The target is the gamma-glutamylcyclotransferase AIG2-like domain-containing protein from Ardenticatena maritima.

Target sequence: MGEAMYLFVYGTLLSDQPNHRLLRPFIDPEQTLTAVLPGAVLHDAGAYPMAVRGVGRVLGEVVWVRPECADEALAQLDAYEDVAGGLYTRETATVITPCCGPIVDAWVYWGNPHIAARYPRIPSGDWRAHVRRKRFS

Starting minibinder: HLSPAEKKRAKQDVEKFEEIAKMVAGMKDPELALVALEIRFEYHMEQVEKDPEAQAKIEAIYAKYKKIIEEKLAAQNQ

Structure prediction before any mutation:
Amino acid sequence: MGEAMYLFVYGTLLSDQPNHRLLRPFIDPEQTLTAVLPGAVLHDAGAYPMAVRGVGRVLGEVVWVRPECADEALAQLDAYEDVAGGLYTRETATVITPCCGPIVDAWVYWGNPHIAARYPRIPSGDWRAHVRRKRFS
Amino acid sequence: HLSPAEKKRAKQDVEKFEEIAKMVAGMKDPELALVALEIRFEYHMEQVEKDPEAQAKIEAIYAKYKKIIEEKLAAQNQ
């Protein structure tokens, strides 16, 4: 059962964001690729974003989680995302690399849509750019 | 005019996009295939932005495979 496990991240776990360190033990950084999640919209919950299903695209990164670490990685990420409390749910979705990399099914932490609806949309679908704008505004 | 090296690289980019478009057109979900084709078309058009001949070829490939995928989508909706 050595099949690759892919994870799509779009917020605080992105490679240039502070909490990326939570992923670092489980991933091969040379296999991190820019990716697009279609059929999704992004909301700004202040300190973190929430992606929900909708008409749009969310920009992020797909990472490859080493097979021997997959169960541990998902357990730690489920705790970080408060899946038990209903803040996020984990489901697979197809993500698209813009150039020529793979089109893969990846785990996505989808925000609770009832919670996300209370927060403003990020029209660009791009948390990294959104955080940069807030920092320099 | 483009140099011989620039012309060769543009030809390689066009060939790469056609390979990608064929693969995308073979996907089982035609709605996803259309989105994937559009995203990759936009990327590859940027790679050849200075080469109108290569742009025209990429646009033709995009139109061809978009039509193929749209026909699959229409067939599924019957």

All structures and binding outcomes here are computed, not measured.

Does p.Met23Tyr/p.Tyr43Gln hurt or help binding? It is predicted to hurt badly. In the starting binder, Met23 on helix 1 grazes target Ile103, while Tyr43 on helix 2 rests against the target's Pro98 and Cys99. The variant cannot be placed reliably. Aromatic rings stack well on proline, so losing Tyr43 is a plausible cause, though either substitution could matter.

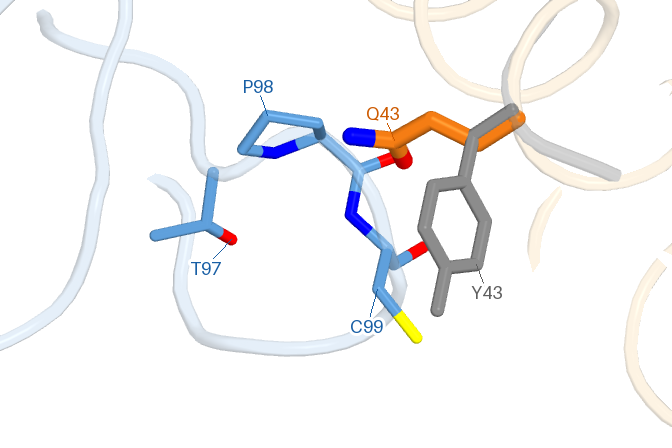
The p.Tyr43Gln substitution, overlaid on the earlier pose near target Pro98 and Cys99, with the old side chain gray, the new orange and target residues blue. In every panel, a dashed line is a polar contact in that particular model; the discussion ignores those that don't recur across predictions.

Is p.Val35Ile/p.Ala36Gly likely to make the binder stickier? No, likely less sticky. These helix 2 neighbors touch target Pro38 and Ile96, respectively, and the variant's position is uncertain. Glycine removes a methyl group and tends to loosen helices, which may contribute.

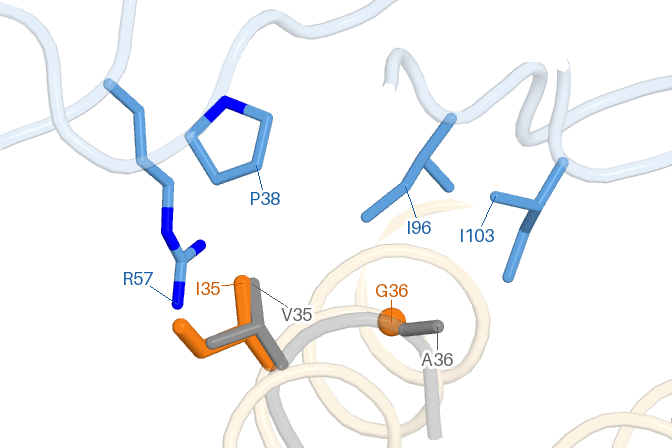
The p.Val35Ile/p.Ala36Gly pair with target Pro38, Arg57 and Ile96.

Would p.Met27Asp/p.Tyr43Glu hurt how the binder sticks? Yes, the predicted loss is large. The binder's loop residue Met27 lies against target Ile103, and Tyr43 covers target Pro98 and Cys99. No dependable binding mode emerges, perhaps because acidic groups are costly to bury against such nonpolar partners.

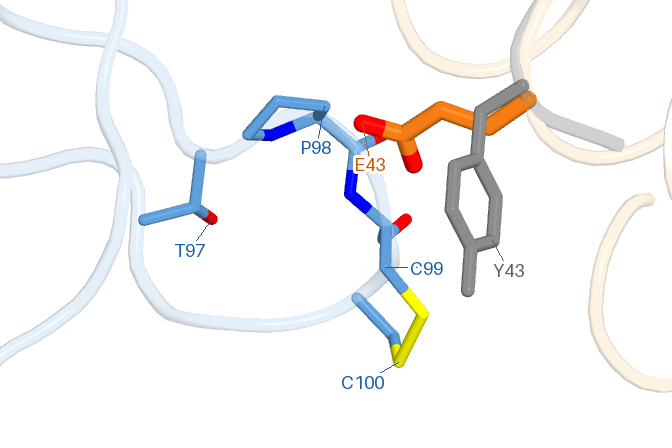
The p.Tyr43Glu substitution, overlaid on the earlier pose beside target Pro98 and Cys99.

Does p.Ala21Ser/p.Arg40His bind more tightly or more loosely? Much more tightly, the model predicts, making it the current lead. On helix 2, Arg40 hydrogen-bonds to target Thr97 and Gly101 and touches Ile103. His40 instead nestles against target Ile96, Pro98 and Gly101, with a hydrogen bond to the Pro98 backbone. Binder Val24 and Leu32 pick up target Pro102 and Pro38, respectively, while binder Met27 leaves target Ile103. The compact ring may seat the binder better, but serine could contribute too, although position 21 on helix 1 has no lasting target contact in either design.

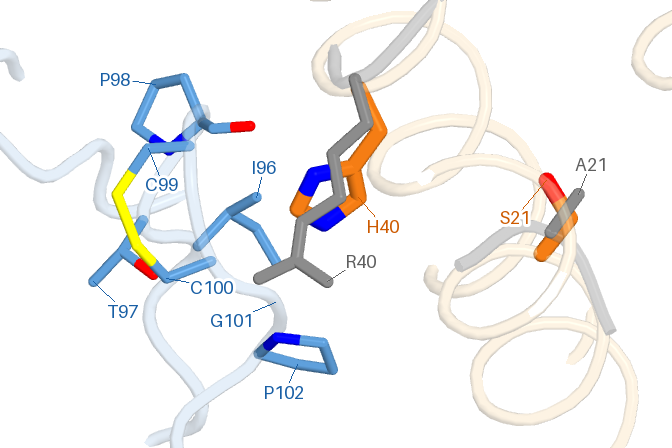
The p.Ala21Ser/p.Arg40His pair with the target stretch from Ile96 to Pro102.

Does p.Met23Trp/p.Tyr43Asp help or hurt? It hurts severely in the prediction. Binder Met23 now leans on target Pro102, and Tyr43 still covers target Pro98 and Cys99. The variant has no trustworthy placement. Tryptophan might crowd the first site, while short, charged aspartate is a poor substitute for a ring at the second.

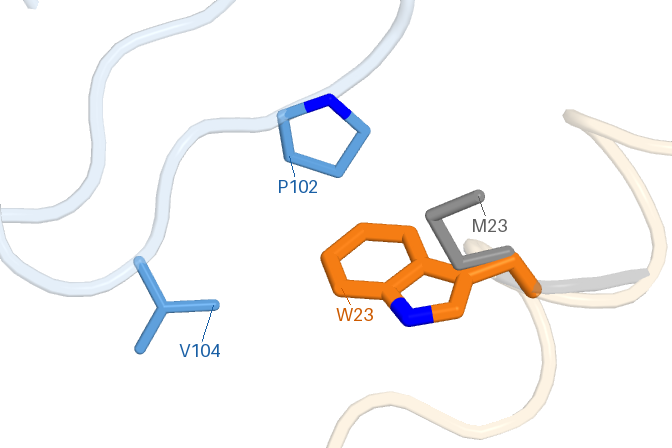
The p.Met23Trp substitution, overlaid on the earlier pose near target Pro102 and Val104.

Should p.Leu32Phe/p.Ala36Lys make the binder stickier? No, it is expected to be far less sticky. On helix 2, Leu32 meets target Pro38 and Thr94, and Ala36 meets target Ile96. The model cannot settle on a complex, possibly because a long, charged lysine does not fit where alanine sits.

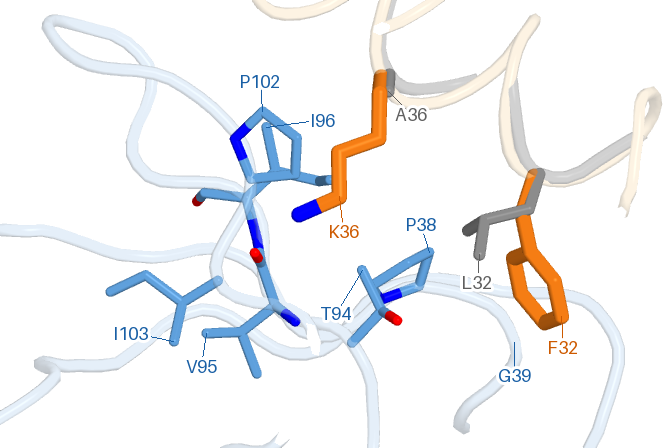
The p.Leu32Phe/p.Ala36Lys pair, overlaid on the earlier pose near target Pro38, Thr94 and Ile96.

Would p.Met23Phe/p.Ala36Val weaken binding? Yes, sharply, according to the model. Both substitutions add bulk, one facing target Pro102 and the other target Ile96, and the resulting arrangement is uncertain. Valine keeps the site nonpolar, so size or its poorer fit in helices may matter, though phenylalanine could equally be responsible.

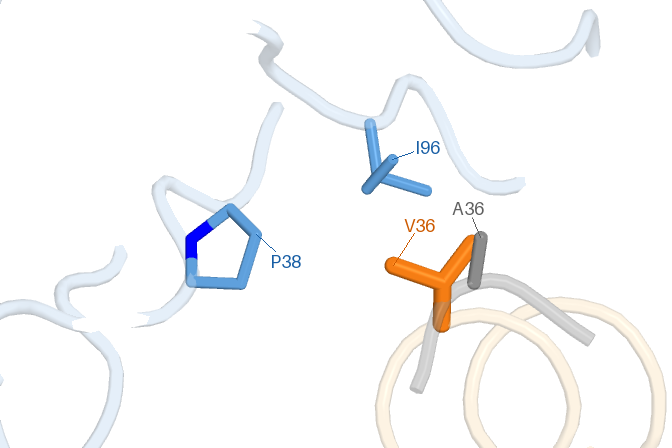
The p.Ala36Val substitution with target Pro38 and Ile96.

Is p.Lys16Arg/p.Leu32Phe tighter or looser than the current lead? It is predicted to be looser. On helix 1, Lys16 brushes target Cys99 and Cys100, whereas Arg16 brushes only Cys99. Binder Phe32 keeps leucine's contacts with target Pro38 and Thr94 and adds Ile96. These contacts do not readily explain the decline.

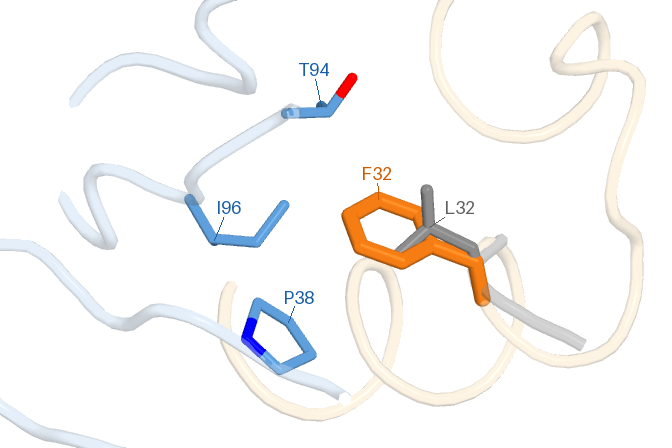
The p.Leu32Phe substitution with target Pro38, Thr94 and Ile96.

Does p.Ala36Gly/p.Glu38Met hurt or help? The model says it hurts. Binder Gly36 hardly reaches target Ile96, and neutral Met38 on helix 2 gives up glutamate's salt bridge to target Arg57. Those losses probably outweigh the contacts that binder Lys16 and Met27 gain with target Cys100 and Pro102, respectively.

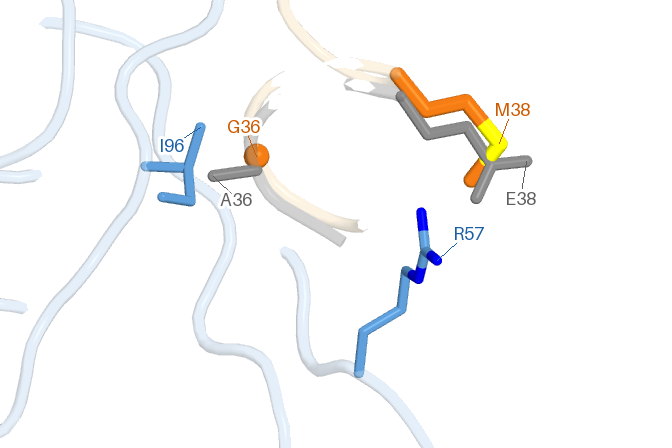
The p.Ala36Gly/p.Glu38Met pair with target Arg57 and Ile96.

Is p.Met23Gly likely to make the binder stickier? Yes, likely stickier, and it becomes the current lead. The contact with target Pro102 disappears, but binder His40 and His44 gain hydrogen bonds to the backbone of target Thr97 and Cys99, respectively. Removing the side chain may let helix 2 settle more closely, consistent with the losses in variants carrying aromatics at 23.

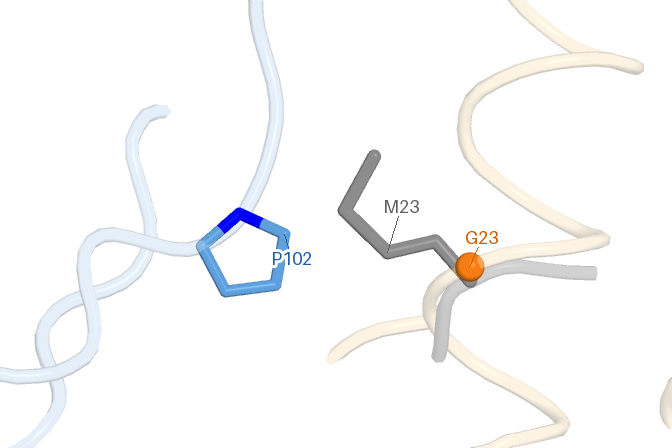
The p.Met23Gly substitution beside target Pro102.

Would p.Lys28Pro/p.His44Phe hurt binding? No, it should actually help, and this variant takes over as the current lead. On helix 2, Phe44 trades histidine's hydrogen bond for nonpolar contact with target Cys99. Binder Lys16 now bonds to that cysteine's backbone, while binder His40 loses its bond to target Thr97. Position 28 has no regular target contact before or after, but proline may stiffen its binder loop, so the credit cannot be assigned.

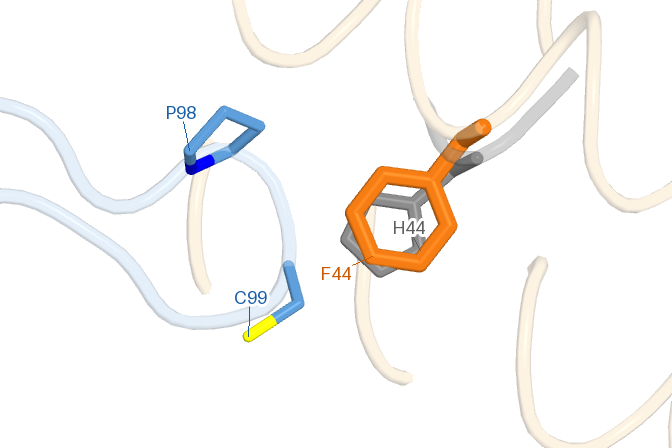
The p.His44Phe substitution with target Pro98 and Cys99.

Does p.Ile20Asn bind more tightly or more loosely? More loosely, by prediction. Ile20 on helix 1 lies against target Cys100 and Gly101, whereas Asn20 hydrogen-bonds to the target's Cys99 backbone. Binder Lys16 loses its own bond there, and binder His40 loses touch with target Ile96. The variant seems to surrender nonpolar contact merely to swap one hydrogen bond for another.

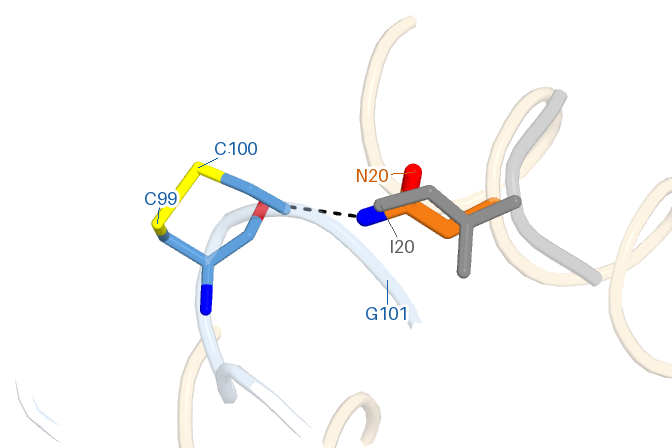
The p.Ile20Asn substitution with target Cys99, Cys100 and Gly101.

Does p.Val35Ile/p.Ala36Lys help or hurt? It is predicted to hurt greatly. Binder Val35 only skims target Pro38 and Arg57, while Ala36 sits against target Ile96. The variant finds no convincing placement. Both lysine variants fare very poorly, suggesting little room for length or charge at 36, though neither tests lysine alone.

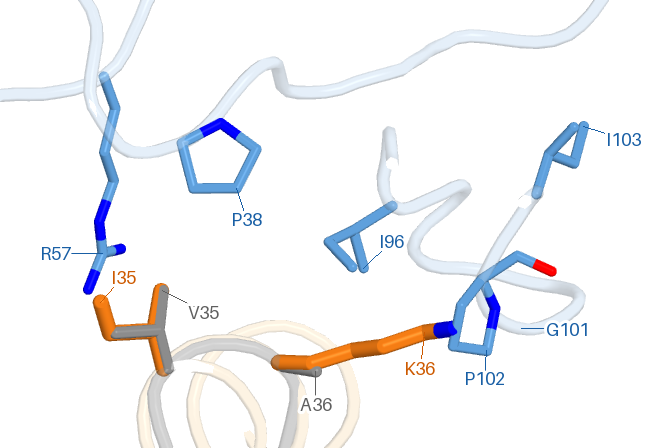
The p.Val35Ile/p.Ala36Lys pair, overlaid on the earlier pose near target Pro38, Arg57 and Ile96.

Is p.Gly23Pro/p.Gly26Glu likely to add stickiness? No, binding is likely unchanged, and the current lead stays. Neither helix 1 position engages the target consistently before or after, and binder Ile20 slips off target Gly101. Proline may be compact enough to leave the space that glycine opens.

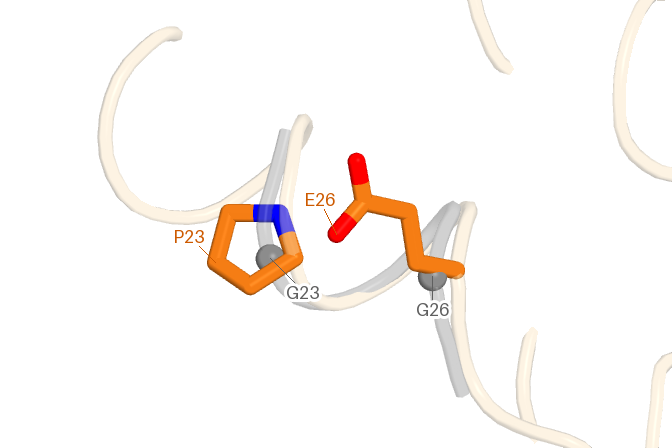
The p.Gly23Pro/p.Gly26Glu pair, with no target residue near enough to draw.

Would p.Val35Asp/p.Tyr43Met hurt how the binder sticks? Yes, a steep drop is predicted. Aspartate replaces a valine that lightly touches target Pro38 and Arg57, and methionine replaces the ring over target Pro98 and Cys99. The binding mode becomes unclear. Methionine is nonpolar, so the ring's shape may matter, unless aspartate accounts for the loss.

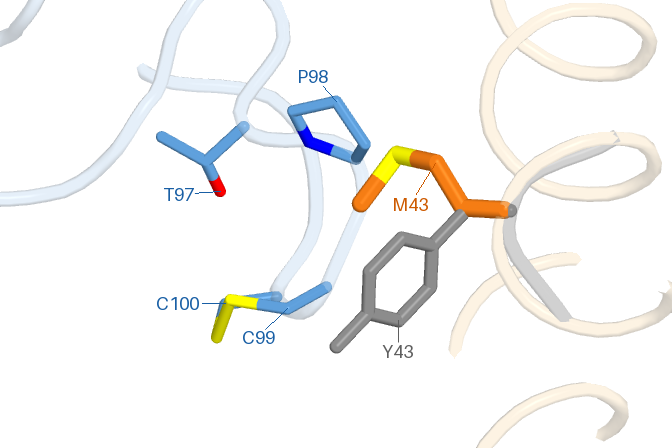
The p.Tyr43Met substitution, overlaid on the earlier pose beside target Pro98 and Cys99.

Does p.His40Leu/p.Tyr65Phe bind more tightly or more loosely? Far more loosely in the model. Binder Leu40 still touches target Ile96 and Pro98 but loses Gly101 and the hydrogen bond to the Pro98 backbone. Binder Ile20, Leu32 and Ile39 also lose target Gly101, Pro38 and Pro98, respectively. Position 65 on helix 3 has no stable target contact either way, so losing histidine's combination of flat shape and hydrogen bonding is the likelier, though unproven, cause.

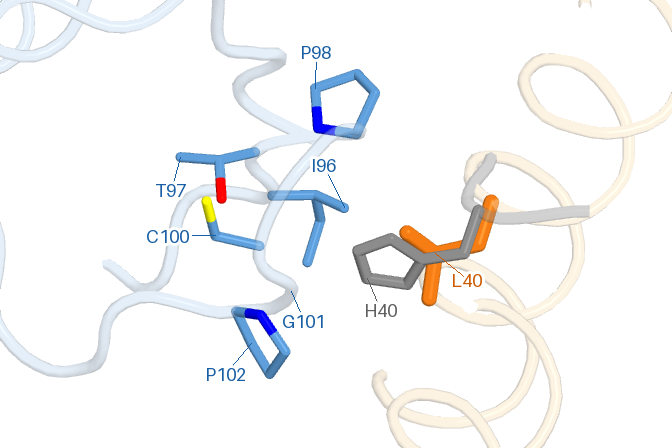
The p.His40Leu substitution with target Ile96, Pro98 and Gly101.

The best design overall carries p.Ala21Ser/p.Met23Gly/p.Lys28Pro/p.Arg40His/p.His44Phe. It has a confidently modelled interface and is predicted to bind far better than the starting binder.

Final sequence: HLSPAEKKRAKQDVEKFEEISKGVAGMPDPELALVALEIHFEYFMEQVEKDPEAQAKIEAIYAKYKKIIEEKLAAQNQ

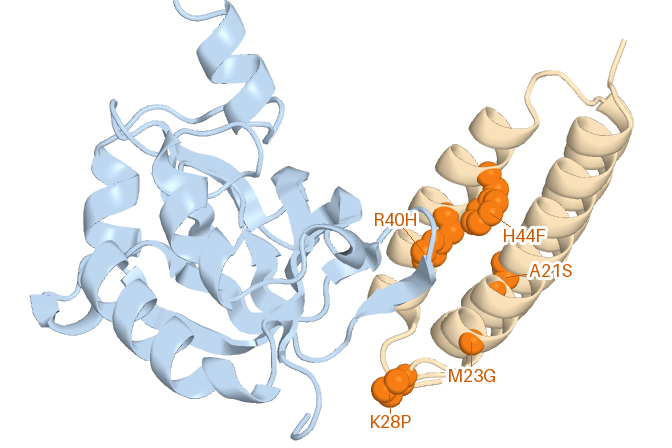
The final complex, with the target pale blue, the binder pale orange and side chains that differ from the start as orange spheres.

The predictions favor a close, mostly nonpolar fit along the target stretch from Ile96 to Pro102, carried largely by the binder's helix 2. They prefer histidine at binder position 40, lying on target Pro98 and bonding to its backbone, with aromatic Tyr43 and Phe44 covering target Cys99 and small Ala36 facing target Ile96. Binder Leu32 and Ile39, the latter never varied, extend that surface, and acidic Glu38 pairs with target Arg57. On helix 1, the favored arrangement has hydrophobic Ile20 against target Cys100 and Gly101, Val24 against target Pro102, Lys16 bonding to the target's Cys99 backbone, and little bulk at 23.

The predictions argue against a polar asparagine at binder position 20. They also discourage aromatics at 23, glycine or larger residues at 36, leucine at 40, and giving up the charge at 38 or the ring at 43, although these warnings all come from paired substitutions and are less certain.